Engineer: The target is a bacterial RidA family protein: MSRTRCVSVSSNLGTVLASAHLTFDDVVKCNVFLVDMADFPALNEVYASHFREPFPARTTIGVASLPLGARVEIEMVAIAPSN

The starting antibody Fv, numbered sequentially along each chain, is: VH: QVQLQQSGAELVKPGASVKLSCKASGYTYPRYRIYWVKQRPGQGLEWIGEIFVSQGVTNFNEKFKSKATLTVDKSSSTAYMQLSSLTSEDSAVYYCTRNQGLAYWGQGTLVTVSA VL: DIQMTQSPASLSVSVGETVTITCRASENIYNYLAWYQQKQGKSPQLLVYAASYLADGVPSRFSGSGSGTQYSLKINSLQSEDFGSYYCQHSFKKSVTFGGGTKLEIK

Computed backbone of the complex, before any changes:
């Protein structure tokens, strides 16, 4: 089982998955970390457009800060097919 | 290796229904989608719809929503597509494909609708 | 709702030439674009996924590029086994659409 972690806003998520030969269809869990929950509606709109039903499980929480001054971090767990 | 084995050719009359199968083997984890694709002779590829195997959730091209029904039997790893009220426009090769970063395609099933 | 316009519809070219096939989407598809090759009488085979990543076993003479609404498949130094039909496909949002196809013929 491969795990791919993404630390960025939506436009980079597809690129990280693709570099591991994965797509958003391989994602089973997302964790979203926000410094300001006021940003959630905008982020959620973009996030939702990248997935098809059924959506992966998702946890979204507010945090005090993120590394490198980031306002949003998204972590994904994906399962790679065996061959 | 992943393989998709489709059921054999069908010769059917207008107005009938047909149920096509697509059996997946070589992969034991059930979290994947099976896409169904239509190709009329000499024509391009047309997406019919998809089913997420582990949960049975479907998405359809609106053009095919009343034509096709998608189901899955998880215990046999077999996806099914039923086509109803067949007409000559439904004569085509039908492919199943698994779309999870890698495209594994079945060999296709020819459906011929003839009076 | 996202339309895909693939061009050209056909090409007649010689072995050794370089070919470019394009697909234009009616809106941003965020690199959710794949390219397939279909030889006559065979199932389609994946060439490129996520706009620019080669599938396993695909020769390096194939390359995908583009972003946003404009995407291209390039075949450098065409080989005799490359003749057939080519399709782009998007899978963004809740739908999947194939381009109309490009028939690549020898001569």
């Amino acid at each position: 089982m491969s795990r791919t972690r993404c630390v960025s806003v939506s436009s980079n998520l597809g690129t990280v998955l693709a570099s591991a030969h994965l797509t958003f269809d391989d994602v089973v869990k997302c964790n979203v970390f926000l410094v300001d929950m006021a940003d959630f509606p905008a982020l959620n709109e973009v996030y939702a457009s990248h997935f098809r039903e059924p959506f992966p499980a998702r946890t979204t929480i507010g945090v005090a800060s993120l590394p490198l001054g980031a306002r949003v971090e998204i972590e994904m767990v994906a399962i790679a097919p065996s061959n | 290796q992943v393989q998709l084995q489709q059921s054999g050719a069908e010769l059917v009359k207008p107005g009938a229904s047909v149920k096509l199968s697509c059996k997946a083997s070589g992969y034991t984890y059930p979290r994947y989608r099976i896409y169904w694709v239509k190709q009329r002779p000499g024509q391009g590829l047309e997406w019919i719809g998809e089913i997420f195997v582990s949960q049975g959730v479907t998405n359809f091209n609106e053009k095919f929503k009343s034509k096709a029904t998608l189901t899955v039997d998880k215990s046999s790893s077999t996806a099914y597509m039923q086509l109803s009220s067949l007409t000559s426009e439904d004569s085509a090769v039908y492919y199943c494909t698994r779309n999870q970063g890698l495209a594994y395609w079945g060999q296709g099933t020819l459906v011929t609708v003839s009076a | 709702d996202i339309q895909m316009t693939q061009s050209p519809a056909s090409l007649s070219v010689s072995v050794g030439e370089t070919v470019t096939i394009t697909c234009r989407a009616s809106e941003n598809i965020y690199n959710y674009l794949a390219w397939y090759q279909q030889k006559q009488g065979k199932s389609p085979q994946l060439l490129v996924y996520a706009a620019s990543y080669l599938a396993d076993g695909v020769p390096s003479r194939f390359s995908g590029s583009g972003s946003g609404t404009q995407y291209s498949l390039k075949i450098n130094s065409l080989q005799s086994e490359d003749f057939g039909s080519y399709y782009c496909q998007h899978s963004f949002k809740k739908s999947v659409t194939f381009g109309g196809g490009t028939k690549l013929e020898i001569k």

Analyst: All structures and effects on binding here are computed rather than measured.

Engineer: What do heavy-chain R33K and G101T do together with light-chain K93Q?

Analyst: R33 salt-bridges target D25 and hydrogen-bonds to the backbone of target R52 and E53. G101 grazes the target, and K93 contacts target S49 and R52. Predicted affinity is unchanged, so the start remains the running best. K33 keeps the salt bridge but loses the backbone bonds, perhaps offsetting new bonds from T101 to target H21 and Q93 to S49.

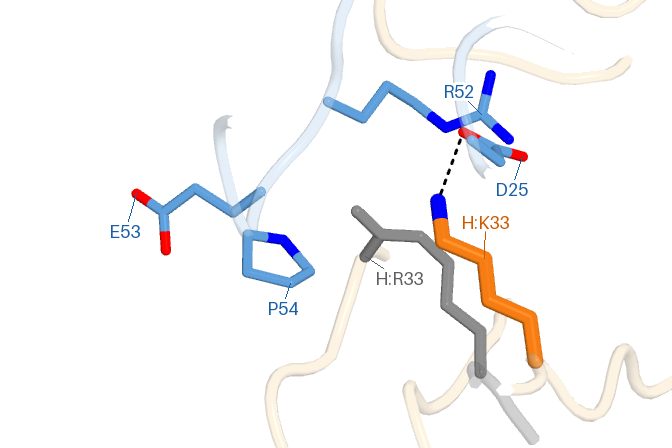
Heavy-chain R33K, old side chain gray and new orange, with target D25, R52, E53 and P54 in blue. Dashes in these pictures mark polar contacts in a single prediction; some don't hold up in repeat predictions, and the text doesn't count them.

Engineer: And light-chain Y30V?

Analyst: Y30 rests against target H50. The variant performs similarly in silico and is set aside. Its placement is uncertain, so contacts offer no explanation.

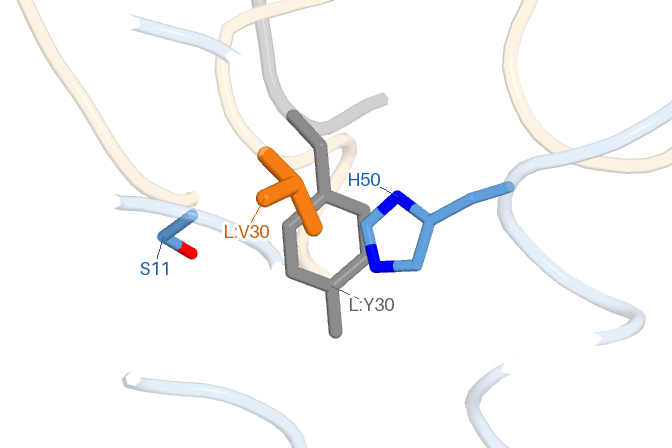
Light-chain Y30V beside target S11 and H50.

Engineer: What about light-chain Y32M, Y53F and K94Q?

Analyst: Y32 contacts target F24 and H50, Y53 lies on target A18 and S19, and K94's backbone bonds to target R52. This variant outperforms in silico and becomes the running best. M32 retains H50, F53 adds target T15, and Q94 bonds to target A48's backbone while touching target R52 and F55. The broader packing may help, though no substitution is isolated.

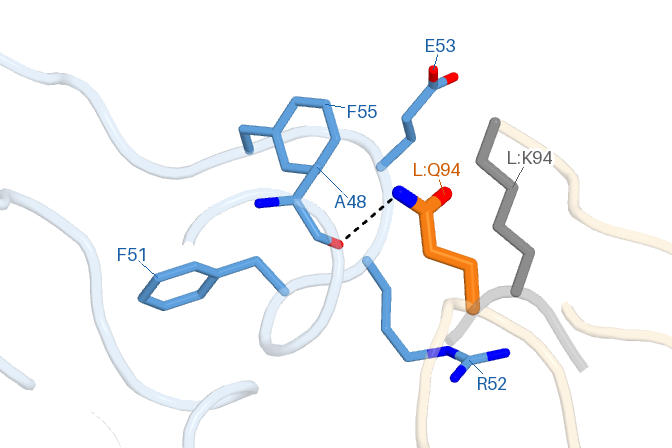
Light-chain K94Q with target A48, R52 and F55.

Engineer: How do heavy-chain Y35E and light-chain F53L fare?

Analyst: Y35 brushes target R52, and F53 covers target T15, A18 and S19. Predicted affinity is far lower, and both are dropped. No reliable binding arrangement emerges, leaving the cause unclear.

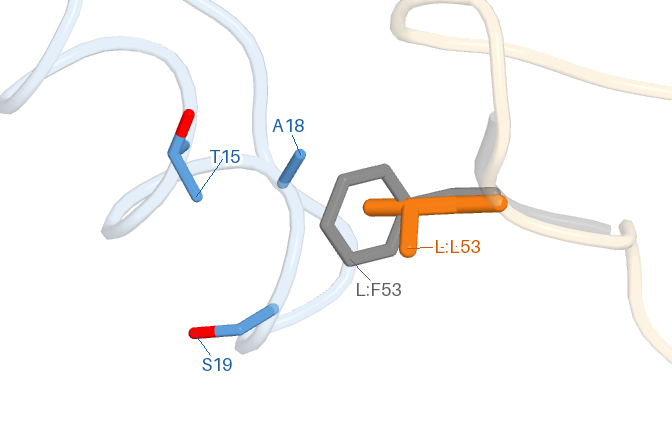
Light-chain F53L, overlaid on the earlier pose, with target T15, A18 and S19.

Engineer: And heavy-chain L102I?

Analyst: L102 makes no lasting target contact. Predicted binding holds level, so leucine stays. Isoleucine makes none either, which probably explains the tie.

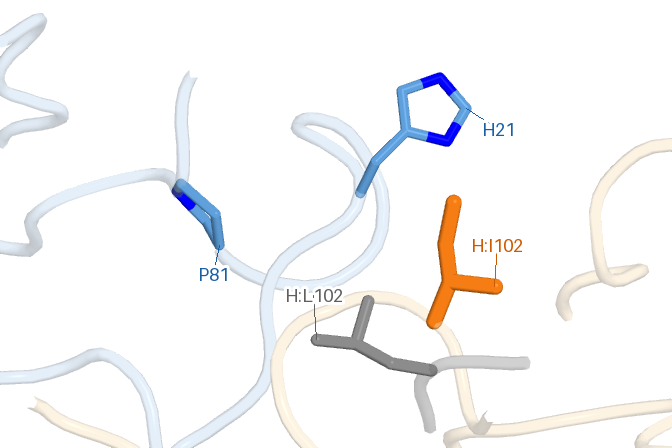
Heavy-chain L102I with target H21 and P81.

Engineer: What happens with heavy-chain E50L and Q55D plus light-chain F53W?

Analyst: E50 salt-bridges target R52, Q55 touches target P54, and F53 sits on the target helix around A18. The variant is predicted to bind more weakly and is discarded. The antibody sits differently: L50 loses contact, D55 pairs with R52, and W53 meets target N12. Relocating the negative charge or enlarging the ring may drive that shift.

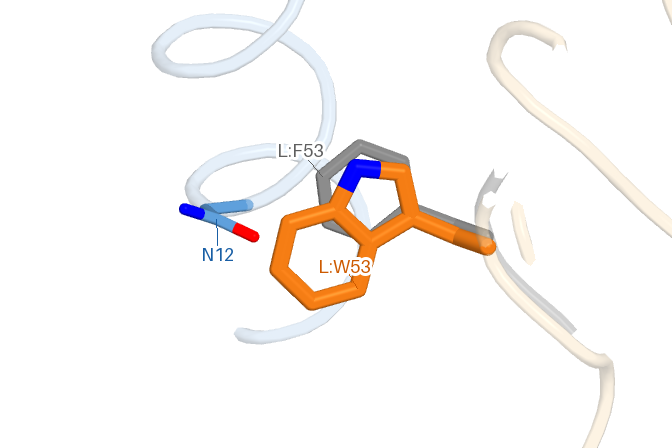
Light-chain F53W near target N12, with the old binder overlaid on the new pose.

Engineer: What about heavy-chain F52Y?

Analyst: F52 leans on target P54. The two designs tie in silico, and phenylalanine remains. Tyrosine keeps that contact, suggesting the ring suits proline and the hydroxyl adds little.

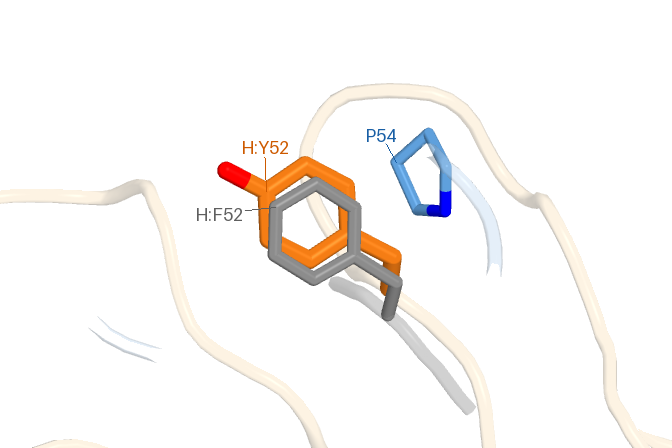
Heavy-chain F52Y beside target P54.

Engineer: And heavy-chain R31V and N59Y with light-chain F53M?

Analyst: R31 touches target V28 and bonds to target V27's backbone, N59 bonds to target E53's backbone, and F53 covers its helical patch. The variant underperforms by a wide margin in silico and is rejected. It cannot be placed reliably, so contacts do not reveal which substitution matters.

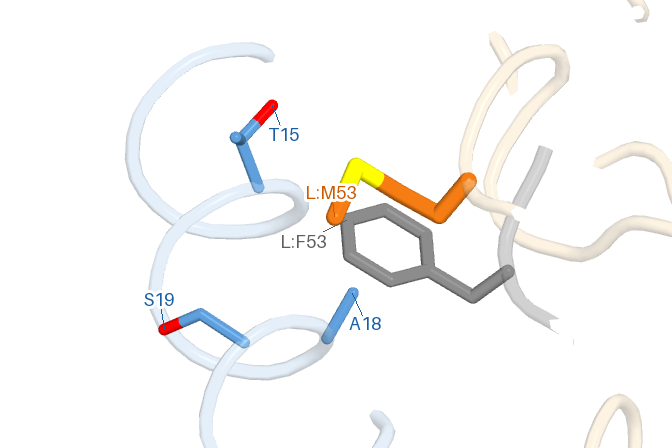
Light-chain F53M with target T15, A18 and S19.

Engineer: How does light-chain F92Y compare?

Analyst: F92 lies against target S49 and H50. Predicted affinity is about the same, so F92 stays. Tyrosine hydrogen-bonds to S49 but leaves H50, plausibly an even trade.

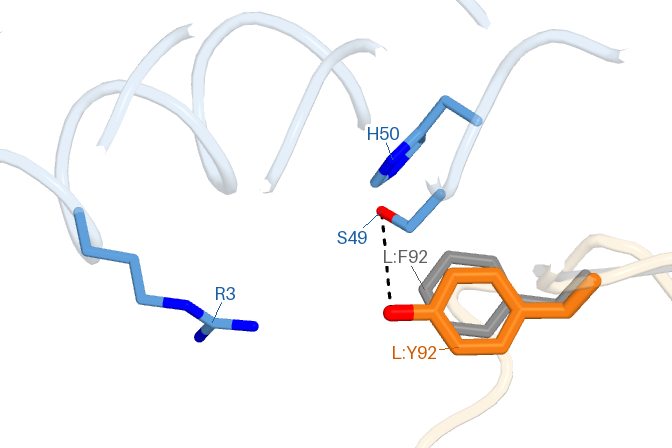
Light-chain F92Y with target R3, S49 and H50.

Engineer: And heavy-chain Q100L?

Analyst: In the running best, Q100 touches target D25. Modelled binding is similar, and the substitution is not kept. Leucine only skims target T23, suggesting glutamine's contact contributes little.

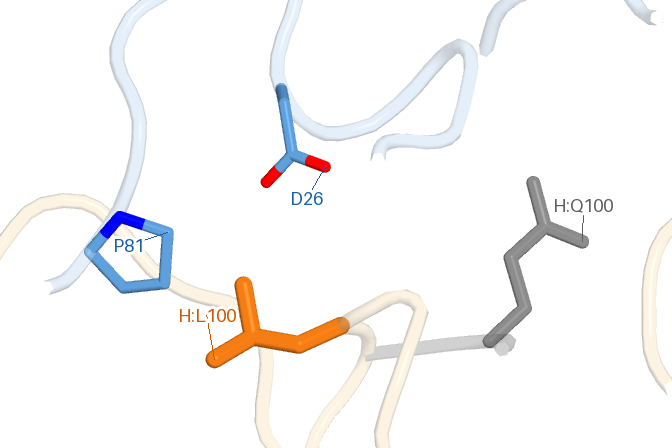
Heavy-chain Q100L near target D26 and P81, with the old binder overlaid on the new pose.

Engineer: What about heavy-chain R98M with light-chain Q94D and S95D?

Analyst: R98 grazes target P81, S95 grazes target R52, and Q94 engages target A48, R52 and F55. Predicted affinity is lower, so the running best stands. M98 has no stable contact, D94 only brushes R52, and D95 bonds to it through the backbone. Neither aspartate forms a salt bridge, so losing Q94's contacts may go uncompensated.

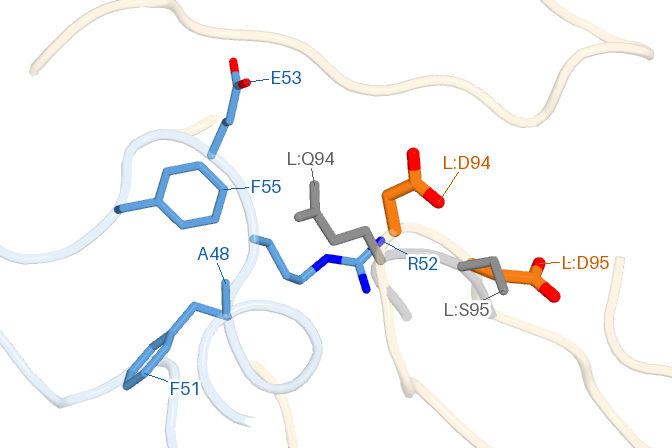
Light-chain Q94D and S95D with target A48, R52 and F55.

Engineer: What do heavy-chain Q100R and light-chain S91R do?

Analyst: Q100 rests on target D25, and S91's backbone bonds to target R52. The pair is predicted to bind more tightly and is carried forward. R100 salt-bridges target D26, touches target P81 and bonds to target I79's backbone. R91 keeps the backbone bond and salt-bridges D25. Matching these adjacent acids with positive charges probably helps, though either arginine's share is unknown.

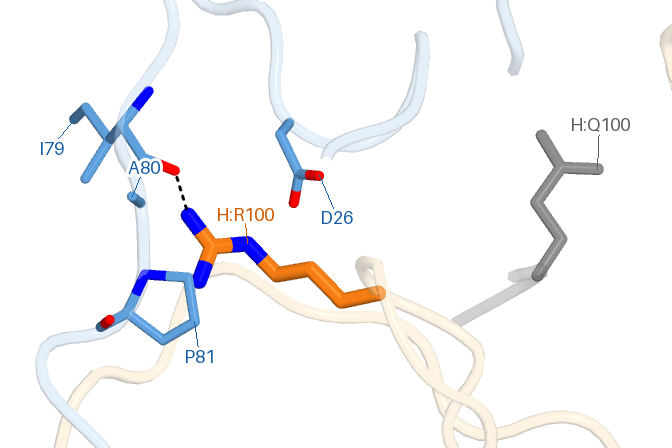
Heavy-chain Q100R near target D26, I79 and P81, with the old binder overlaid on the new pose.

Engineer: And heavy-chain G26P with light-chain M32E?

Analyst: G26 scarcely reaches target N83, while M32 touches target H50. The variant outperforms in silico, and both substitutions join the running best. P26 has no persistent contact, whereas E32 lies against target F24 and H50 and hydrogen-bonds to the histidine, as the original tyrosine does. Restoring that bond may help, but proline could also stiffen its loop.

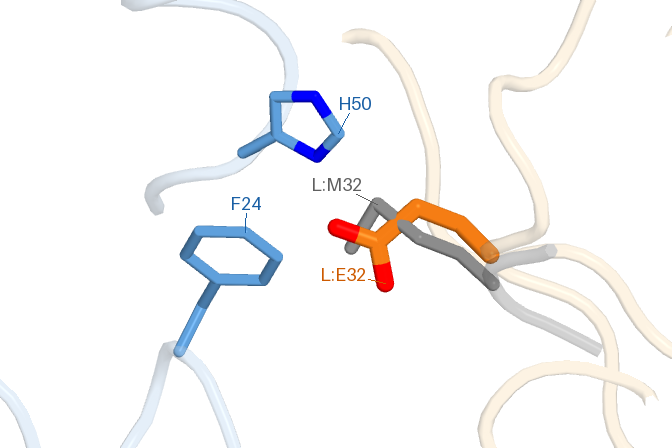
Light-chain M32E beside target F24 and H50.

Engineer: How about heavy-chain R100M and light-chain E32G?

Analyst: In this model R100 bonds to target H21's backbone, and E32 holds target F24 and H50. The variant is predicted to bind more weakly, so neither is kept. M100 settles against target H21 and T23, while G32 loses contact. Removing the glutamate side chain, the arginine's charge or both may be responsible.

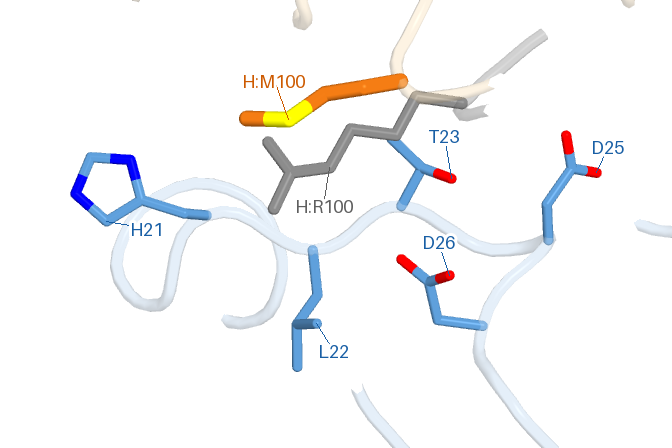
Heavy-chain R100M with target H21, T23, D25 and D26.

Engineer: What does light-chain Y30V do in this background?

Analyst: Y30 now touches target V46 and H50. Predicted affinity is higher, making this the running best. Valine fits against target V7, S11 and H50, and light-chain N31 gains a hydrogen bond to S11. The smaller side chain may let the loop approach that helix. Since the same substitution ties in the starting design, its benefit seems to depend on the intervening changes.

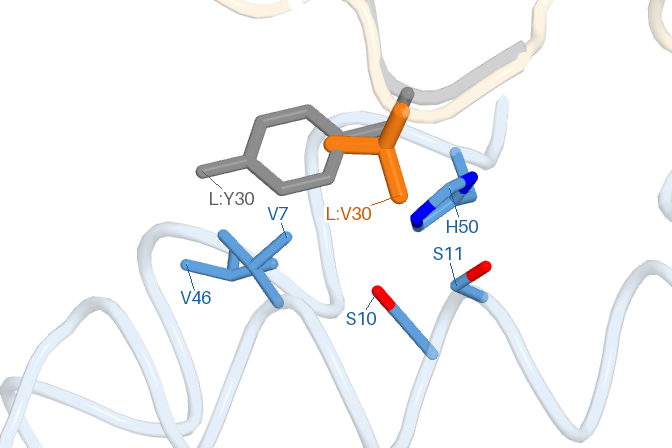
Light-chain Y30V with target V7, S11, V46 and H50.

Engineer: And heavy-chain N59T with light-chain V30T?

Analyst: N59 now only brushes target R52, and V30 contacts target V7, S11 and H50. This variant underperforms in silico and is dropped. T59 makes no lasting contact, and T30 keeps V7 and hydrogen-bonds to H50 but leaves S11. Light-chain N31's bond to S11 and heavy-chain R100's salt bridge to target D26 also disappear. A hydroxyl may suit position 30 less than a methyl, though its effect is not isolated.

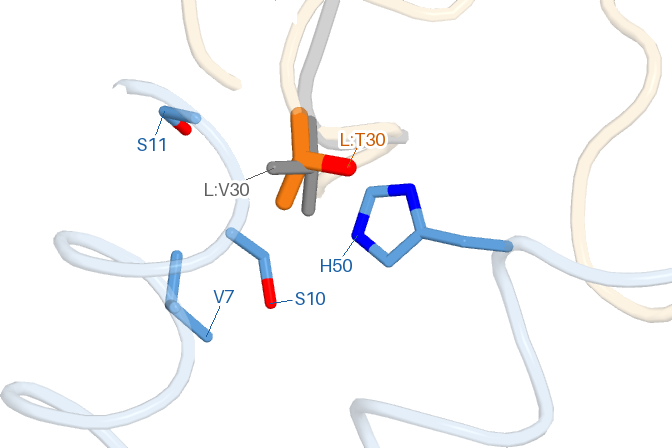
Light-chain V30T with target V7, S11 and H50.

Engineer: Which design is best overall?

Analyst: It carries heavy-chain G26P and Q100R with light-chain Y30V, Y32E, Y53F, S91R and K94Q. Its interface is confidently modelled, and it is predicted to bind far more tightly than the start: VH: QVQLQQSGAELVKPGASVKLSCKASPYTYPRYRIYWVKQRPGQGLEWIGEIFVSQGVTNFNEKFKSKATLTVDKSSSTAYMQLSSLTSEDSAVYYCTRNRGLAYWGQGTLVTVSA VL: DIQMTQSPASLSVSVGETVTITCRASENIVNELAWYQQKQGKSPQLLVYAASFLADGVPSRFSGSGSGTQYSLKINSLQSEDFGSYYCQHRFKQSVTFGGGTKLEIK

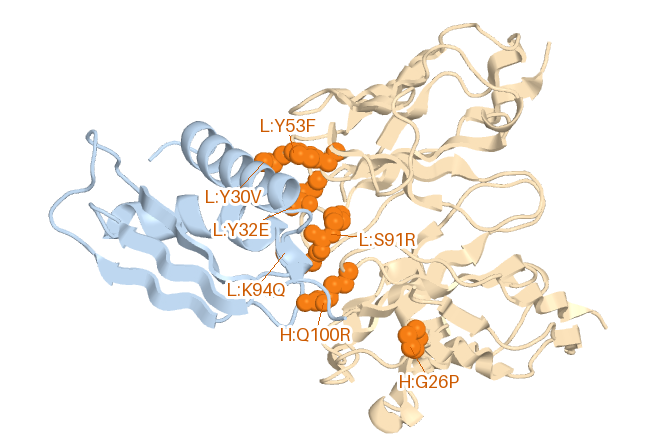
The final complex, target pale blue and binder pale orange, with side chains that differ from the start as orange spheres.

Engineer: What does this target want from a binder?

Analyst: The predictions favor complementary charges: arginines at heavy-chain 33 and light-chain 91 for target D25, arginine at heavy-chain 100 for target D26, and glutamate at heavy-chain 50 for target R52.

Around these, they favor aromatic rings at heavy-chain 52 against target P54 and at light-chain 53 against target T15, A18 and S19. Light-chain E32 supplies a hydrogen bond to target H50, and light-chain Q94 bonds to the target backbone. Small, hydrophobic valine at light-chain 30 gives the only predicted gain traced to a single substitution, and only in the later background.

They disfavor variants that strip light-chain 32 to glycine, put aspartates at light-chain 94 and 95 or threonine at light-chain 30, or replace light-chain F53 alongside heavy-chain R31, Y35 or E50. Each of those losses involves several substitutions, so the warnings apply most firmly to the combinations.